Target, a four helix bundle protein from Planctomycetota: MVKSHEELEVWQKAIDLVDSAYGIAVGLPDQERFGLISQLQRAAVSVPANIAEGAGRDSTKEFLRHLSIARGSLAEVSTFFVIIERRGYASPETLNAARALLDQVGRLLSGLQRYLRKKLDKA

Starting nanobody (VHH): DVQLVESGGGLVQPGGSLRLSCAASGFTVRSYVTGWFRQAPGKEREFIGAISSSRGSLYYADSEQGRFTISRDNSKNTLYLQMNSLRPEDTAVYYCAKIPFIIGDEVDPEQVGYWGQGTLVTVSS

Modelled complex:
């Protein structure tokens, strides 16, 4: 039972990732406005949004389902950073902080998912 | 870099009081769940209690008997544990922790992302 999703470290770091992704998006060429910019921003926002939605559900199974969706969105963000780098739109150095946040969110998701799975197994 | 540094431990007589401090750096205590654990000789770390992020809600272990109070000072980025009516069985190393989530009213030590180095409290006459 989570009193507020805002108390989850994974949500807090996912918000930081959104800020970082939006910062990267500003540096992308205008020709990507309806391509990579749009896709990156959608995927990034989906991460904390699904964490928050899952935390608001009454069941552990529903929470886990939304965390799985958040993990999928996290993988999309990771993919877009690879594409951005290969297109030459941003340097590896520019992407470094965002990738560190990506890794941190992934580890925090795994820890929360592991705890919730154990909770289901004992129920 | 996240760091948690406990201080204030020492030798105290039964019935005495002690206030432990935990200076945090690399994160703001206002924004995260933080709390206290202890490890008595030969025992596993046990959860004492935690304080939530912005609202400051308090969580205490079911075994807690109301002798310990958790508080924080956001301006000093410091977490406190006030321990009163100390008993010899309170002898332990006390740890401050940054906690990634709290579900229900207990925290499993396996959930903890970051630990301090600990401060020893010895309750003996």
């Amino acid at each position: 039972m989570v009193k507020s999703h805002e108390e989850l470290e994974v949500w807090q770091k996912a918000i930081d990732l959104v800020d970082s992704a939006y910062g990267i998006a500003v540096g992308l060429p205008d020709q990507e406005r309806f391509g990579l910019i749009s896709q990156l921003q959608r995927a990034a926002v989906s991460v904390p949004a699904n964490i928050a939605e899952g935390a608001g559900r009454d069941s552990t199974k529903e929470f886990l389902r939304h965390l799985s969706i958040a993990r999928g969105s996290l993988a999309e963000v990771s993919t877009f950073f690879v594409i951005i780098e290969r297109r030459g739109y941003a340097s590896p150095e520019t992407l470094n902080a965002a990738r560190a946040l990506l890794d941190q969110v992934g580890r925090l998701l795994s820890g929360l998912q592991r705890y919730l799975r154990k909770k289901l197994d004992k129920a | 870099d996240v760091q948690l540094v406990e201080s204030g431990g020492g030798l105290v007589q039964p019935g005495g009081s002690l206030r432990l401090s935990c200076a945090a750096s690399g994160f703001t205590v206002r924004s995260y769940v933080t709390g206290w654990f202890r490890q008595a000789p030969g025992k596993e770390r046990e959860f004492i209690g935690a304080i939530s992020s912005s609202r400051g809600s308090l969580y205490y272990a079911d075994s807690e008997q109301g002798r310990f109070t958790i508080s924080r000072d956001n301006s000093k980025n410091t977490l406190y544990l006030q321990m009163n009516s100390l008993r010899p069985e309170d002898t332990a190393v006390y740890y401050c922790a940054k906690i990634p989530f709290i579900i229900g009213d207990e925290v499993d030590p396996e959930q903890v992302g970051y630990w301090g180095q600990g401060t020893l409290v010895t309750v003996s006459s």

The site took in the target's N-terminal stretch, including Lys3, Glu7 and Glu9, and a helical patch around its Leu112 and Tyr115. The binder's CDR1 and CDR2 met the first region, while CDR3 spanned both. Numbering runs sequentially along each chain and follows no antibody scheme. All structures and outcomes here were computed, and none was measured in a lab. Each candidate was made from, and compared with, the best design so far, which I call the reference.

Scoring K98D suggested poorer binding. Lys98 in CDR3 had formed a salt bridge with the target's Glu9. The candidate could not be placed reliably, but aspartate would put like charges side by side, a plausible cause.

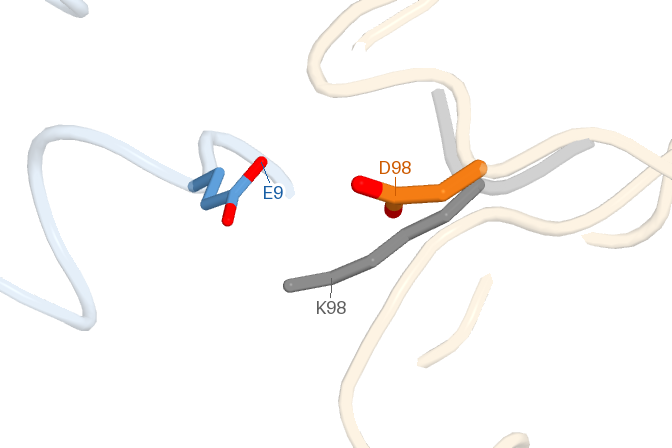
K98D laid onto the earlier design's pose, with the old side chain in gray, the new one in orange and target Glu9 in blue. Here and below, any dashes link polar atoms that lie close in one sampled model; a bond that most other predictions lack is treated as absent in the text.

The binder with F101M was predicted to be a far weaker hit than the reference. Phe101 in CDR3 had rested against target Gly111, Leu112 and Tyr115. No dependable pose emerged with methionine, which may be too flexible to replace a flat ring lying over a helix at a glycine.

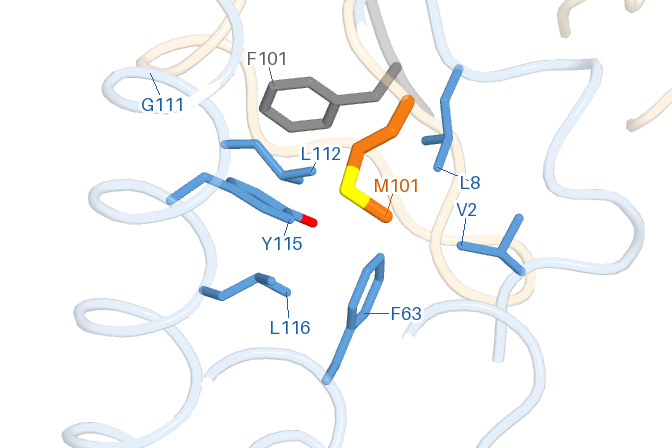
F101M amid target residues including Gly111, Leu112 and Tyr115.

When introduced into the binder, G104D greatly improved predicted binding. Gly104 in CDR3 had only grazed the target's Met1. Aspartate hydrogen-bonded to the Met1 backbone through both its main chain and its side chain, and formed a salt bridge with target Lys119, probably tying the loop to both ends of the target chain. Binder Tyr59 and Ile103 also gained packing against target Glu7 and Lys119, respectively. This candidate became the reference.

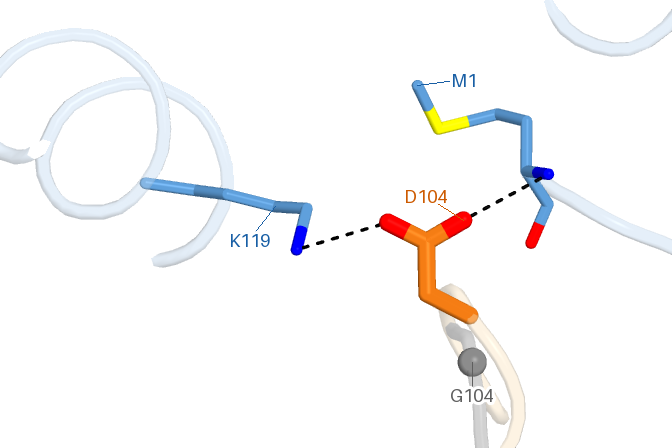
G104D with target Met1 and Lys119.

The modelled interface with F101L was far worse than the reference's. The ring's fit against target Gly111, Leu112 and Tyr115 gave way to an uncertain pose, suggesting that hydrophobicity alone was not enough here.

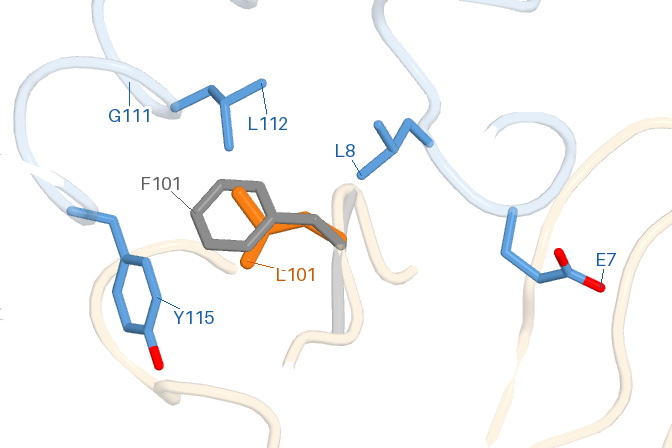
F101L near target Leu8, Gly111, Leu112 and Tyr115.

Swapped into the reference, D108Y left predicted binding about the same. Aspartate and tyrosine at this CDR3 position both leaned on the target's Tyr115, so the ring found no new partner. The change was not kept.

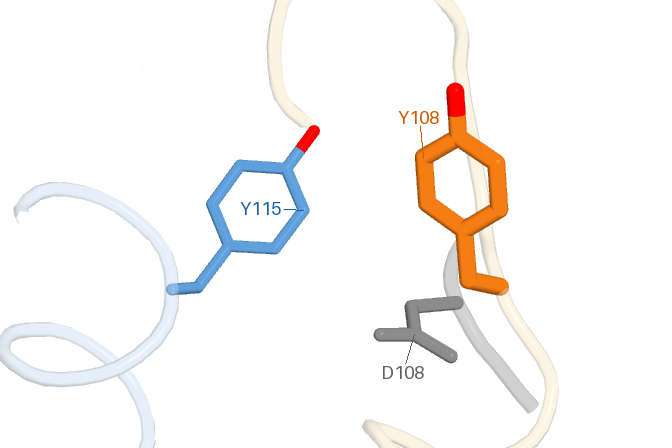
D108Y beside target Tyr115.

Scoring D108F suggested essentially unchanged binding. Phenylalanine also lay against target Tyr115, implying that this contact depended little on charge or aromaticity. The reference retained Asp108.

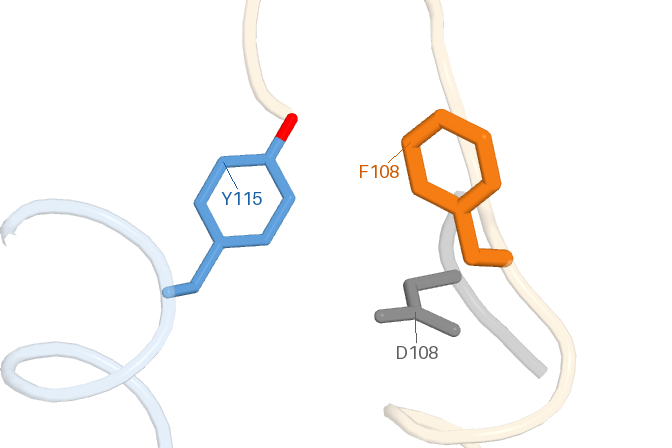
D108F beside target Tyr115.

The binder with S52K/D108Y was a weaker predicted hit. In CDR2, Lys52 sat against target Glu7 as serine had, while Tyr108 only brushed target Tyr115. Binder Ser53 gained hydrogen bonds to Glu7 and Ile103 reached target Leu112. However, binder Tyr59 lost its hydrogen bond to Glu7 and its contact with target Lys3, and binder Val33 came off Glu7. Since D108Y alone had been neutral, the lysine was the likelier cause.

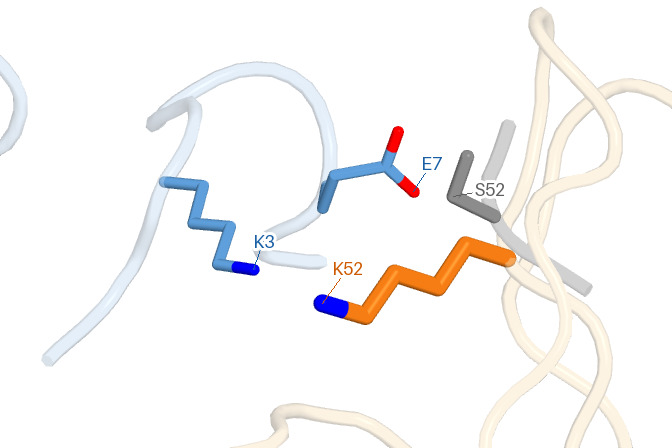
S52K with target Lys3 and Glu7.

Introducing I103G severely impaired predicted binding. Ile103 in CDR3 had been seated against target Tyr115 and Lys119, whereas glycine made only glancing contact with target Met1 and Tyr115. Binder Phe101 picked up target Leu8, but Val33 and Tyr59 lost their packing against target Glu7. Removing the side chain probably left a gap and loosened the loop.

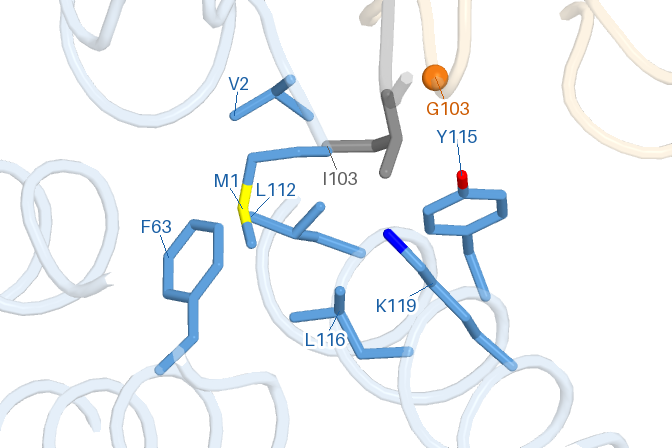
I103G amid target residues including Met1, Tyr115 and Lys119.

The computed interface with F101V ranked far below the reference's, and the binder had no convincing placement. Short, branched valine presumably could not cover the target's Gly111, Leu112 and Tyr115. Like methionine and leucine, it lacks a broad aromatic face.

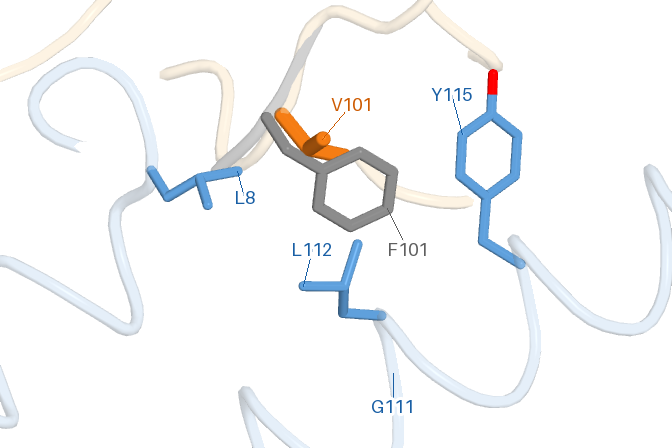
F101V with target Leu8, Gly111, Leu112 and Tyr115.

Placed in the reference, I103L weakened predicted binding. Leucine stayed on the target's Tyr115 but traded Lys119 for Phe63 and Leu116. Next door, binder Asp104 gained a hydrogen bond to Tyr115 and lost its main-chain pairing with target Met1, while binder Val33 and Tyr59 no longer packed against target Glu7. Leucine and isoleucine are the same size, so the branching may have helped position the loop.

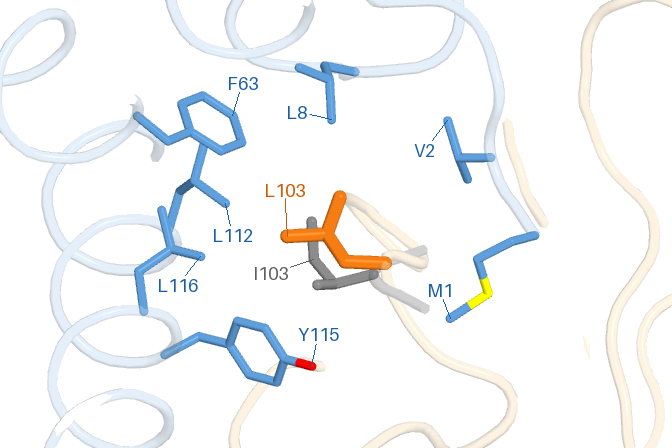
I103L amid target residues including Phe63, Tyr115 and Leu116.

Scoring Y32F suggested little difference in binding. This CDR1 ring remained against target Glu9 and Gln12 but lost its packing and hydrogen bond with target Lys13. The hydroxyl therefore seemed dispensable, although the reference kept tyrosine.

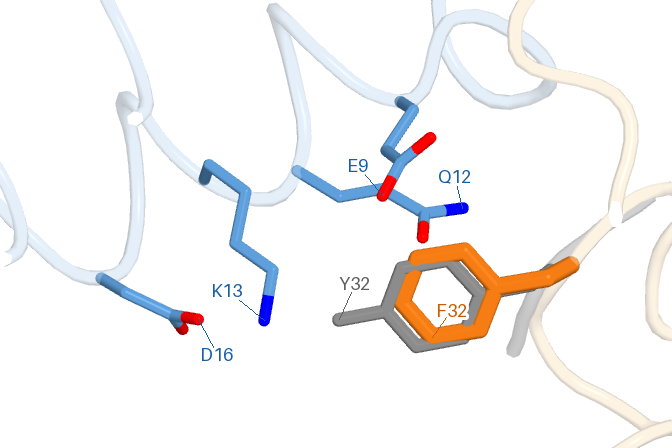
Y32F with target Glu9, Gln12, Lys13 and Asp16.

The binder with I103W was predicted to be a much weaker hit. Tryptophan kept the target's Tyr115, left Lys119, and reached Lys3, Ala55 and Phe63. Despite some new contacts elsewhere, binder Val33 and Ser52 lost their packing against target Glu7, as did Tyr59 against target Lys3. The bulky ring probably shifted how the binder sat.

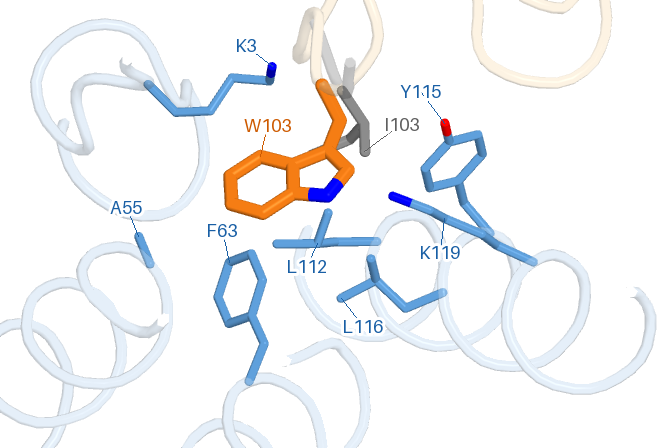
I103W amid target residues including Lys3, Ala55, Phe63 and Tyr115.

Introduced together, S57R/Q111N improved predicted binding. Ser57 in CDR2 had scarcely reached target Glu7, whereas arginine formed a salt bridge with it and lay along target Lys3. The binder's position 111, in CDR3, was marginal to the interface before and after. The contacts point toward the arginine, but neither change was tested alone. Both went into the new reference.

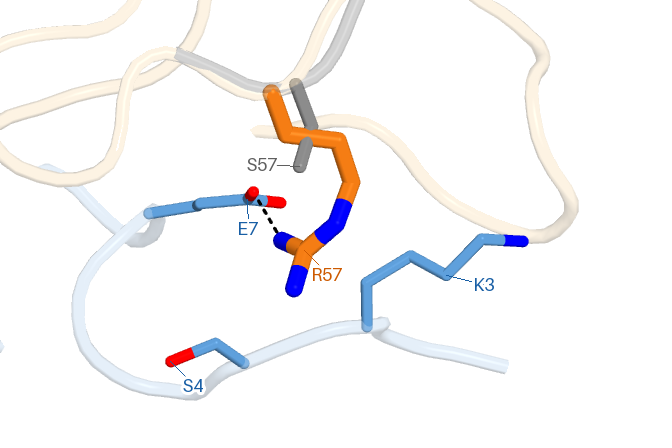
S57R with target Lys3, Ser4 and Glu7.

The modelled interface with I103V/E106V was about equal to the reference's. Binder Val103 held the target's Met1, Tyr115 and Lys119, giving up only Leu116, and CDR3 position 106 just skimmed Tyr115 either way. This fit a preference for beta branching at 103, although the changes were not separated. Neither was carried forward.

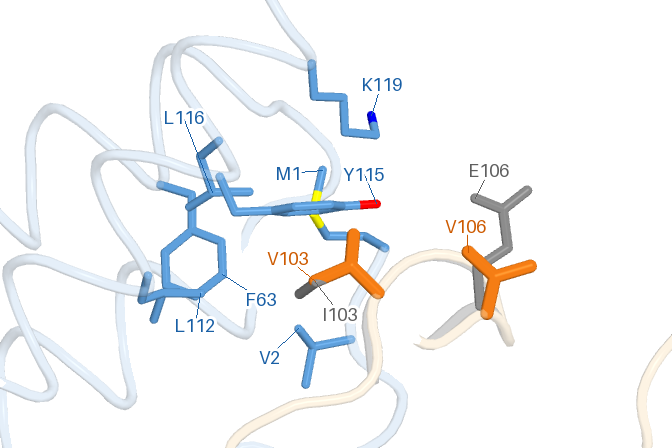
I103V/E106V amid target residues including Met1, Tyr115, Leu116 and Lys119.

Swapped into the reference on its own, S52K sharply impaired predicted binding. Lysine replaced serine's hydrogen bond to target Glu7 with a salt bridge, which sounds attractive. Yet binder Tyr59 lost its hydrogen bond and packing with Glu7, and binder Asp105 lost its salt bridge with target Lys3. Both Lys52 candidates disturbed Tyr59, so the long side chain likely crowded a spot already well served.

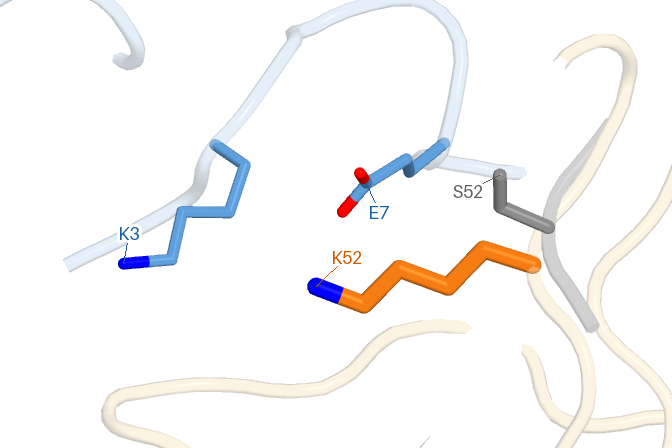
S52K as a single change, with target Lys3 and Glu7.

Scoring D104W suggested poorer binding. Tryptophan preserved the main-chain pairing with target Met1 and rested on Met1 and Lys119, but the side-chain hydrogen bond and the salt bridge were gone. Binder Ile103 also came off target Lys119. Added bulk apparently did not make up for the carboxylate.

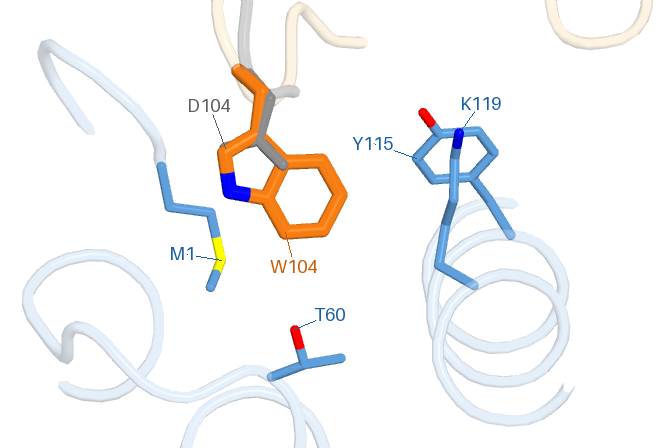
D104W with target Met1, Thr60, Tyr115 and Lys119.

The binder with S53P was a stronger predicted hit. Ser53 in CDR2 had only lightly touched target Glu6 and Glu7, whereas proline settled against Glu7, although binder Ser52 lost its hydrogen bond there. Proline may have steadied the loop, but the contacts alone did not fully explain the gain. The change was kept.

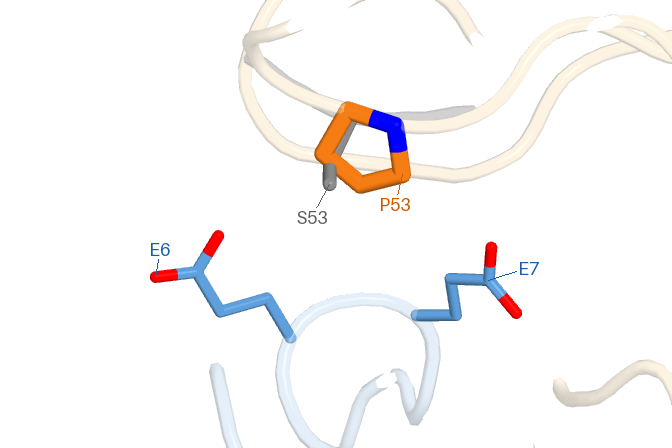
S53P with target Glu6 and Glu7.

The best design overall carried S53P/S57R/G104D/Q111N, had a confidently modelled interface, and was predicted to bind far better than the start: DVQLVESGGGLVQPGGSLRLSCAASGFTVRSYVTGWFRQAPGKEREFIGAISPSRGRLYYADSEQGRFTISRDNSKNTLYLQMNSLRPEDTAVYYCAKIPFIIDDEVDPENVGYWGQGTLVTVSS

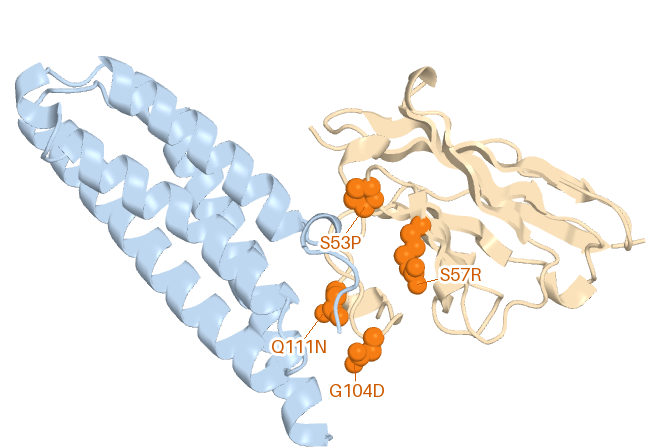
The final complex, with the target in pale blue, the binder in pale orange and the side chains that differ from the start as orange spheres.

For this target, the predictions favored a CDR3 with a closely fitted hydrophobic center flanked by charges. That meant phenylalanine at 101 against the target's Leu112 and Tyr115, and isoleucine, or perhaps valine, at 103 against its Tyr115 and Lys119. On one side, binder Lys98 paired with target Glu9. On the other, binder Asp104 joined target Met1 to Lys119, and Asp105 paired with target Lys3. Binder Ser31 and Pro100 added backbone hydrogen bonds to target Gln12 and Glu9, though neither was varied.

Around the target's Lys3 and Glu7, the favored CDR2 had a small serine at 52, proline at 53 and an undisturbed Tyr59. Arg57 also belonged to it, though it arrived with Q111N and kept only its packing against Lys3 in the final model. The binder tolerated phenylalanine at 32 and aromatics at 108 without gain. The predictions argued against reversing the charge at 98, replacing the ring at 101 with an aliphatic side chain, putting glycine, leucine or tryptophan at 103, trading the carboxylate at 104 for bulk, and placing lysine at 52, even when it made a salt bridge.